The target is an anticodon-binding domain-containing protein, with this sequence: MAAFLLAAYEEDEIGGEARTVLRLHPRLAPYKVAILPLSKKDSLIPIARDIFDRLGERYMVEYDDTQSIGKRYRRQDEIGTPLCITVDFDSLDDNAVTIRDRDSTQQVRVPLSDLENEVRARLGF

The starting antibody Fv, numbered sequentially along its heavy (H:) and light (L:) chains, is: VH: EVQLVQSGAEVKKPGASVKVSCKASGYKFKYAYMHWVRQAPGQGLEWIGGIFPADGETKYRRKFQGRVTMTADTSTSTVYMELSSLRSEDTAVYYCTRIRFTLVPSEFDYWGQGTLVTVSS VL: DVQVTQSPSSLSASVGDRVTITCRSSQSANSYPFPNRLSWYLHKPGKAPQLLIYGASNRKSGVPDRFSGSGSGTDFTLTISSLQPEDFATYYCLQTLEEPFTFGQGTKVEIK

In silico complex, binder last:
Amino acid sequence: MAAFLLAAYEEDEIGGEARTVLRLHPRLAPYKVAILPLSKKDSLIPIARDIFDRLGERYMVEYDDTQSIGKRYRRQDEIGTPLCITVDFDSLDDNAVTIRDRDSTQQVRVPLSDLENEVRARLGF
Amino acid sequence: EVQLVQSGAEVKKPGASVKVSCKASGYKFKYAYMHWVRQAPGQGLEWIGGIFPADGETKYRRKFQGRVTMTADTSTSTVYMELSSLRSEDTAVYYCTRIRFTLVPSEFDYWGQGTLVTVSS
Amino acid sequence: DVQVTQSPSSLSASVGDRVTITCRSSQSANSYPFPNRLSWYLHKPGKAPQLLIYGASNRKSGVPDRFSGSGSGTDFTLTISSLQPEDFATYYCLQTLEEPFTFGQGTKVEIK
Repeated sequence: MAAFLLAAYEEDEIGGEARTVLRLHPRLAPYKVAILPLSKKDSLIPIARDIFDRLGERYMVEYDDTQSIGKRYRRQDEIGTPLCITVDFDSLDDNAVTIRDRDSTQQVRVPLSDLENEVRARLGF
Repeated sequence: EVQLVQSGAEVKKPGASVKVSCKASGYKFKYAYMHWVRQAPGQGLEWIGGIFPADGETKYRRKFQGRVTMTADTSTSTVYMELSSLRSEDTAVYYCTRIRFTLVPSEFDYWGQGTLVTVSS
Repeated sequence: DVQVTQSPSSLSASVGDRVTITCRSSQSANSYPFPNRLSWYLHKPGKAPQLLIYGASNRKSGVPDRFSGSGSGTDFTLTISSLQPEDFATYYCLQTLEEPFTFGQGTKVEIK
């Protein structure tokens, strides 16, 4: 375990600020996906909870609604979570969410209907 | 197409109140913030406050606290801004404008046409 | 409260000139993963303000390529690469990092 953590620890830069990232293979990550409702407003809870419950049937999933979204991304990077899924108020209009990749830091909008397939493809299992 | 259509110009005396409406169309009214911004003659733009229509949550700039009330009627997709105890320095064009609450921030992307409120004796 | 200060307050320019307007925020508008919470607006008398740039550097759809935004943290710049007749207006920056949202005092771009 310690050798994996030392080999996976990296420091780089995102948004002009330093970050610590744990580049674990997805199979080794404690959580595979983190579900991030953009705010605690009641109208986001049903979508975020549904995603959490559905993905939680197959993967170790975290639900994280504390602090700013950027701090949440950093927290997940530090523990090696490969994917973050953010639910925002556009989700109520377009039935889509944003997937953020730990390693590339790229964010992509994905329809809810494609979400489970997209997660499977990105995780590899 | 997103449209924000405001009520017509108003002339008021000092001490009165004014209520300006902003009717929205072309998007999910309940799930975007509606804000109010004004411009007095010879001055810059000034943010007054905003409302989230789905839950009625409001935030007001401190200088307007106690004089401004914003409400939303989801059945008509209309926001109202009421400013009481009017003074001559409240003479301005009042704009409604929306901002969506999304991961990639959209700023004030659509604006009403403006409502001139004139406060004179 | 976050304050934003524009510079200059006015300028005179000719068609074809490169125009640069700066906006300084009293605290960092950088809030990854959000683009910097700094936007630029064009305002002409008798018309509603128009959004030009959001997230410091993203051009709104339909805004001409001659408009560009740059900067991060506390220092931001709007550049008009080749001024056109329709660009004579007052320009405002706006911070939306935290309420109260605050506009810069404006920069009036006038014909020389």

Every structure and outcome here comes from computing and comparing predicted interfaces, and none is measured.

What does H:F52→E do in CDR-H2? It gives a poorer predicted binder. The phenylalanine rests against target K41 and F89, and with glutamate the antibody has no reliable placement. A charge that could pair with the lysine apparently cannot replace the ring's packing.

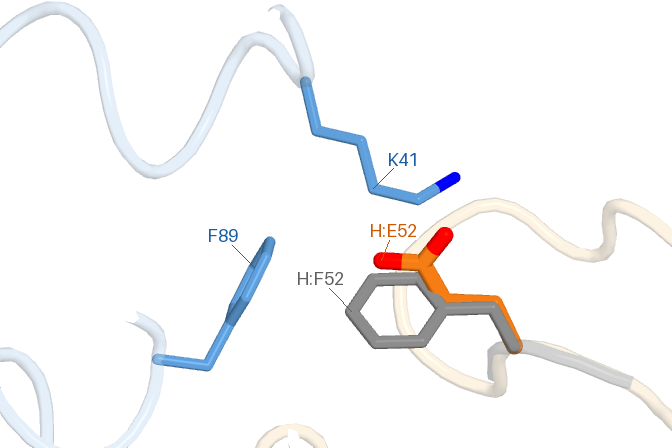
H:F52→E is overlaid on the earlier pose, with the old side chain gray, the new one orange and target K41 and F89 blue. Each close-up shows one of several predicted models, with close polar atoms joined by dashes; a bond that most other predictions lack is treated as absent in the text.

How does H:E57→Y, in the same loop, fare? The design ranks worse. Glutamate forms a salt bridge with target K41, which neutral tyrosine cannot do. Losing that charge pair may be why the modelled complex becomes uncertain.

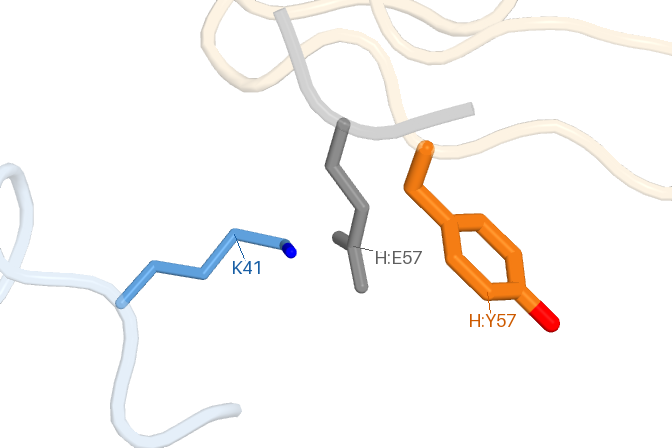
H:E57→Y is shown with target K41.

Does L:Y32→W/L:F34→Y in CDR-L1 help or hurt? It is expected to hurt. L:Y32 lies against target I14 and Y73, with a backbone hydrogen bond to G70, while L:F34 meets target L38 and I69. The variant finds no clear pose. A bulkier ring or a hydroxyl beside nonpolar residues could be responsible, but the trial cannot separate them.

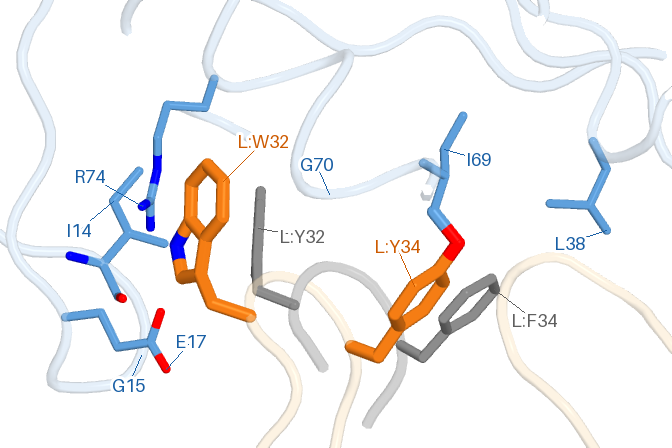
L:Y32→W/L:F34→Y is shown among target I14, L38, I69, G70 and R74.

What about H:Y31→I/H:E57→T, spanning CDR-H1 and CDR-H2? This ranks worse. The edits remove a ring touching target S43, F89 and L92, along with the glutamate's bridge to K41, and no dependable complex emerges. The result fits a need for the acid, though losing the tyrosine may matter too.

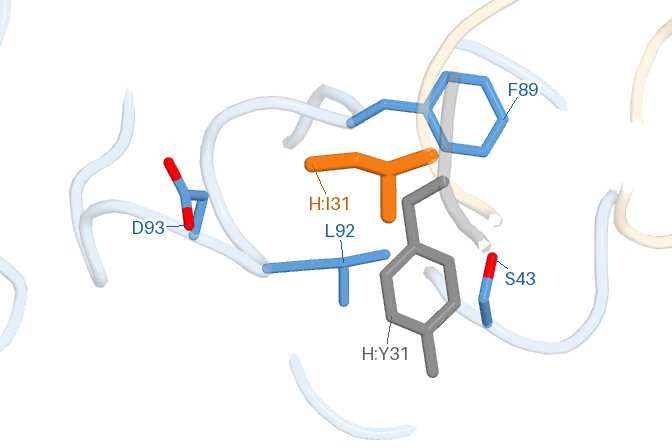
H:Y31→I appears beside target S43, F89, L92 and D93.

What follows from H:K28→V/H:F52→D in those same loops? The variant is a poorer predicted binder, so the starting design stays. H:K28 originally touches target D93, and H:F52 covers target K41 and F89. The new contacts cannot be trusted, but a short, charged aspartate is plausibly a poor substitute for a broad nonpolar ring.

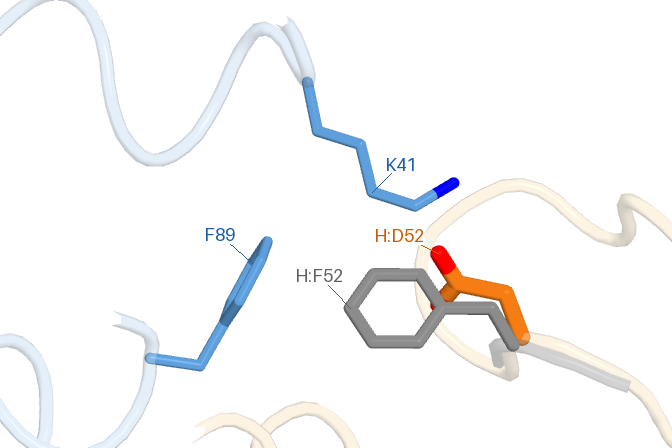
H:F52→D is overlaid on the earlier pose near target K41 and F89.

How does the design respond to H:P105→S in CDR-H3? It ranks far better and becomes the best design so far. Neither proline nor serine touches the target consistently, so direct contact does not explain the gain. Elsewhere, H:L103 reaches target Y73 and L:Y32 reaches target R19 and R74, while L:P33 leaves target I69. Proline restricts the backbone, and removing it may let the loops settle more favorably.

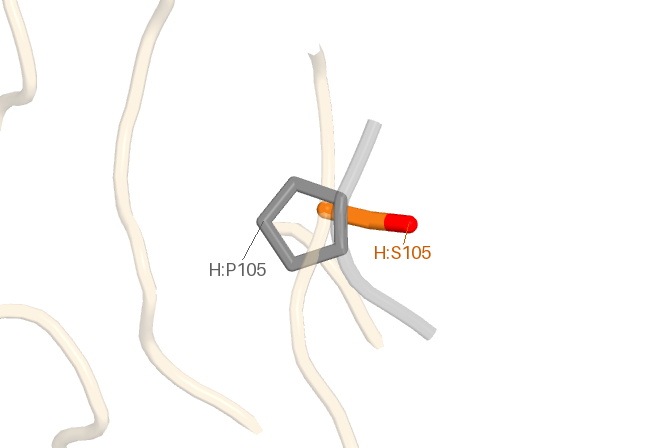
H:P105→S is shown with no target residue near enough to draw.

What happens with H:F52→A/L:Y32→P, in CDR-H2 and CDR-L1? The pair is expected to hurt greatly. Alanine lacks the ring that covers target K41 and F89. Proline displaces a tyrosine that now contacts target I14, R19, Y73 and R74 and hydrogen bonds to D77. Stripping both patches probably explains why no convincing pose remains.

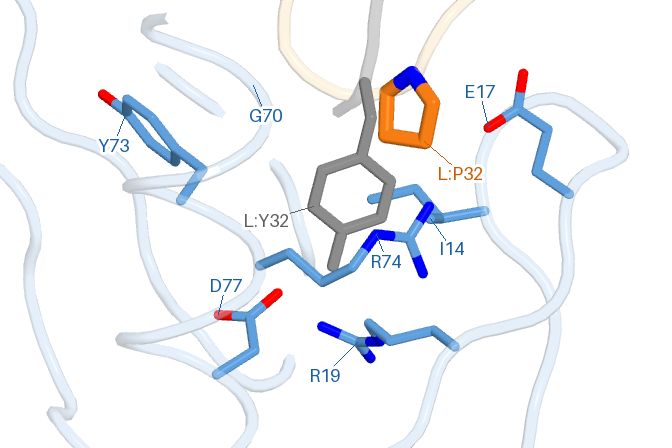
L:Y32→P is overlaid on the earlier pose among target I14, R19, Y73, R74 and D77.

Where does H:Y31→H/H:V104→K, in CDR-H1 and CDR-H3, rank? It ranks worse than the best design so far. Histidine keeps target L92 but loses S43, and lysine finds no stable partner where valine grazed target Q107. H:R100 gains a salt bridge to target D93, and L:Y32 gains hydrogen bonds to target R100 and the T105 backbone. However, H:F101 leaves target L38, H:L103 leaves target Y73, and L:N30 loses its hydrogen bond to the target G15 backbone. The added polar contacts seem not to repay these losses.

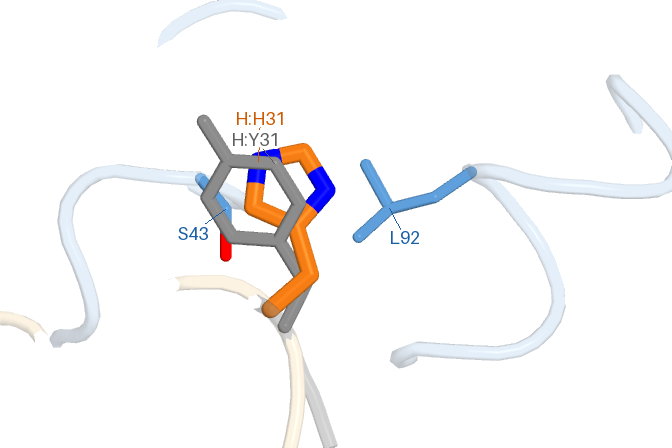
H:Y31→H is shown with target S43 and L92.

What is the effect of H:Y33→L/H:D55→Q, in CDR-H1 and CDR-H2? The result is a much poorer predicted binder. H:Y33 leans on target F89 and H:D55 forms a salt bridge with target K41, whereas the variant cannot be placed reliably. Leucine is not aromatic and glutamine is not charged, and either loss could matter.

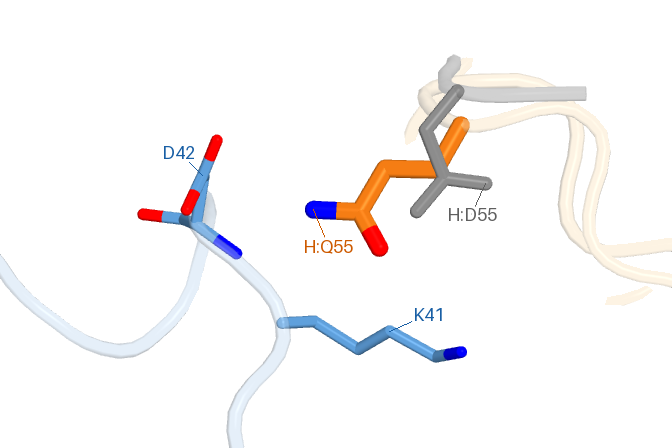
H:D55→Q appears near target K41 and D42.

And H:F52→W/H:R100→Y, in CDR-H2 and CDR-H3? This design ranks far worse, with an uncertain pose. Tryptophan may be too large for the phenylalanine's place against target K41 and F89, and tyrosine cannot reproduce the arginine's salt bridge to target D90. Neither edit can be blamed alone.

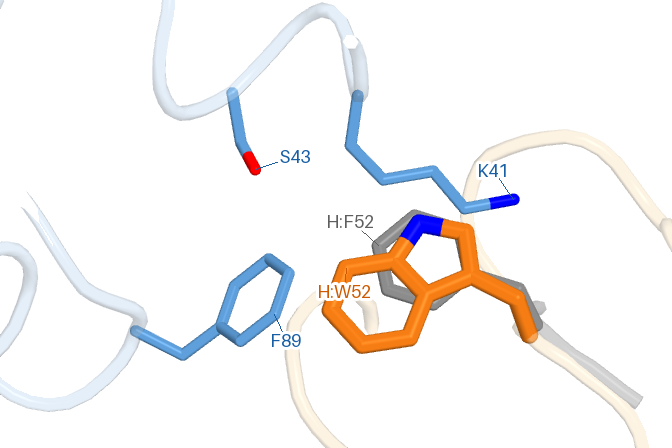
H:F52→W is shown beside target K41, S43 and F89.

How does H:Y33→V/H:T102→G, in CDR-H1 and CDR-H3, turn out? It is expected to hurt badly. The tyrosine contacts target F89 and the threonine contacts target D88 and D90. Shrinking both leaves no well-defined complex, perhaps because too much packing is lost along this stretch of the target.

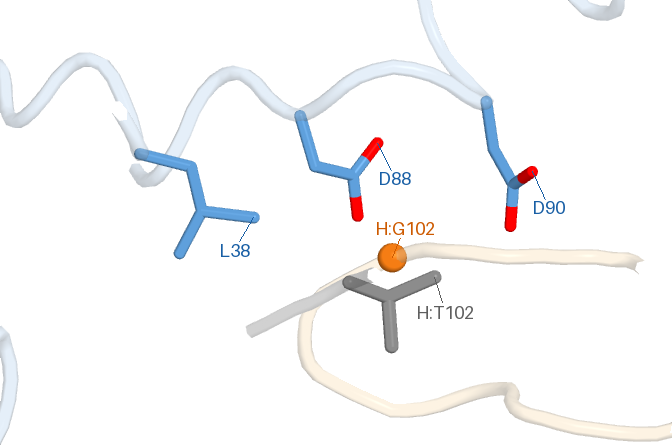
H:T102→G is shown with target L38, D88 and D90.

What does H:T102→G/L:P33→V do, pairing that glycine with a CDR-L1 edit? It yields a better predicted binder, and both edits are carried forward. Glycine only brushes target L38, D88 and D90. Where proline touched just target Y73, valine also meets I69 and G70, and its backbone hydrogen bonds to Q107. H:S105 gains a hydrogen bond to target D90, L:Y32 gains target E17, and L:F34 gains target L38. Meanwhile H:L103 loses target Y73, and L:N30 loses its bond to target G15.

Valine may suit the nonpolar patch around target I69, although the credit belongs to the pair. Since glycine is tolerated here, H:Y33→V becomes the likelier culprit in the previous trial.

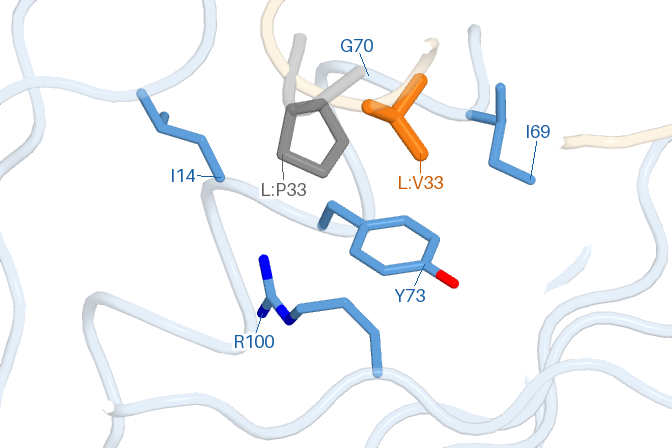
L:P33→V appears among target I14, I69, G70, Y73 and R100.

What comes of H:D55→Q/L:Y32→D, in CDR-H2 and CDR-L1? The design ranks far worse. Glutamine gives up the salt bridge to target K41. Aspartate replaces a tyrosine nestled among target I14, E17, R19, Y73, R74 and D77, hydrogen bonded to D77 and, through its backbone, to E17. No trustworthy pose results. Despite the nearby arginines, a small acid probably fills this site poorly and may be repelled by its acidic residues.

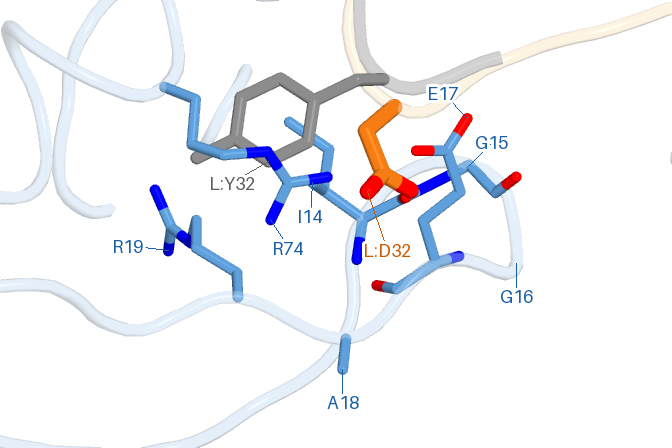
L:Y32→D is overlaid on the earlier pose near target I14, E17, R19 and R74.

Does H:A54→G/H:V104→L, in CDR-H2 and CDR-H3, help or hurt? It is expected to help, and the variant becomes the best design so far. Neither residue at H:54 holds a lasting target contact. At H:104, valine only skims target Q107, while the longer leucine settles against T98, Q107 and R109. That reach is a plausible explanation, though glycine could contribute through loop shape.

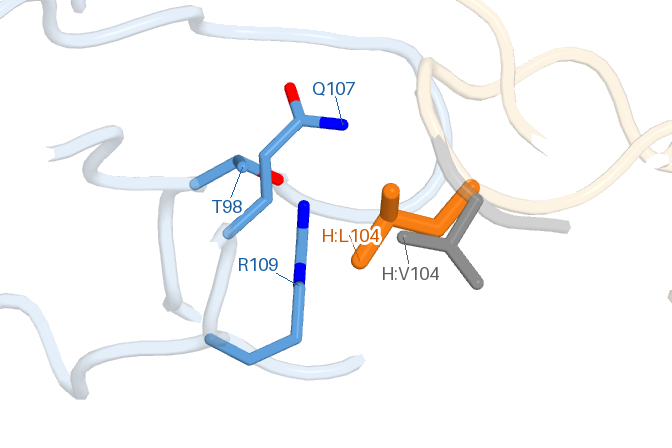
H:V104→L is shown with target T98, Q107 and R109.

What about H:F101→V/H:S105→P, both in CDR-H3? This is a far poorer predicted binder, with no settled placement. Valine removes the ring lying against target L38 and F89, and proline removes the serine's hydrogen bond to target D90. The earlier single edit at H:105 makes proline a suspect, but the lost ring may add to the damage.

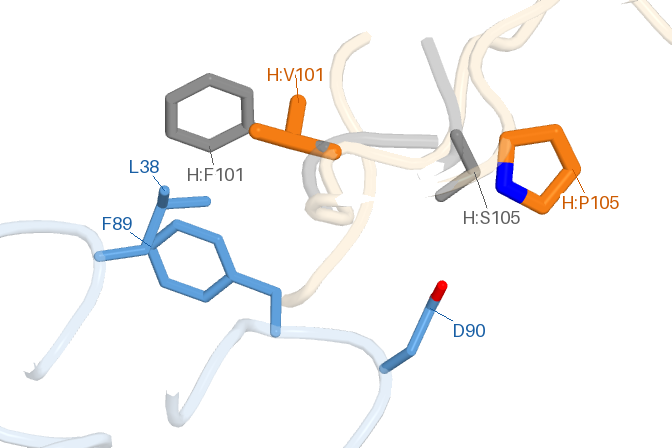
H:F101→V/H:S105→P appears beside target L38, F89 and D90.

The best design overall carries H:A54→G/H:T102→G/H:V104→L/H:P105→S/L:P33→V. It ranks far better than the start and has a confidently predicted interface.

Its sequence is: VH: EVQLVQSGAEVKKPGASVKVSCKASGYKFKYAYMHWVRQAPGQGLEWIGGIFPGDGETKYRRKFQGRVTMTADTSTSTVYMELSSLRSEDTAVYYCTRIRFGLLSSEFDYWGQGTLVTVSS VL: DVQVTQSPSSLSASVGDRVTITCRSSQSANSYVFPNRLSWYLHKPGKAPQLLIYGASNRKSGVPDRFSGSGSGTDFTLTISSLQPEDFATYYCLQTLEEPFTFGQGTKVEIK

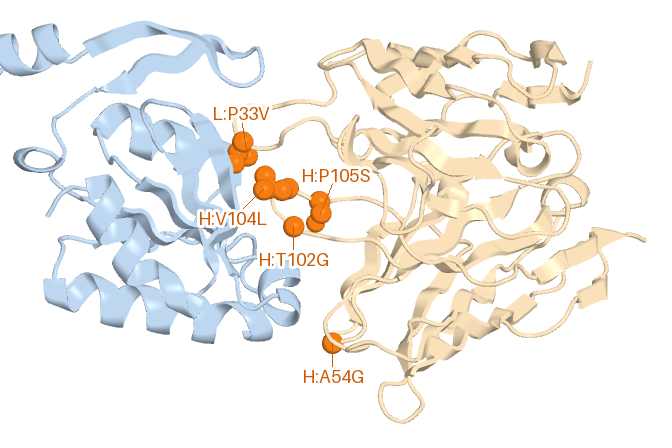
The whole final complex shows the target in pale blue, the binder in pale orange and the side chains that differ from the start as orange spheres.

What, then, does this target want from a binder? The predictions favor aromatic side chains around target F89, supplied by H:Y33, H:F52 and H:F101, with H:Y31 against nearby S43 and L92. They also favor complementary charges: acids at H:55 and H:57 for target K41, and arginine at H:100 for target D90 and D93.

In CDR-H3, the clearest preference is serine over proline at H:105. The favored loop also has H:L103 against target T86 and T98, with a backbone hydrogen bond to D88, and a leucine at H:104 long enough to reach target T98, Q107 and R109. In CDR-L1, the predictions favor tyrosine at L:32 for the mixed nonpolar and charged site around target Y73 and D77, and nonpolar L:V33 and L:F34 beside target I69.

They argue against acids at H:52, neutralizing the salt bridges, and shrinking or enlarging the interface rings, although much of that evidence comes from paired edits whose separate effects remain uncertain.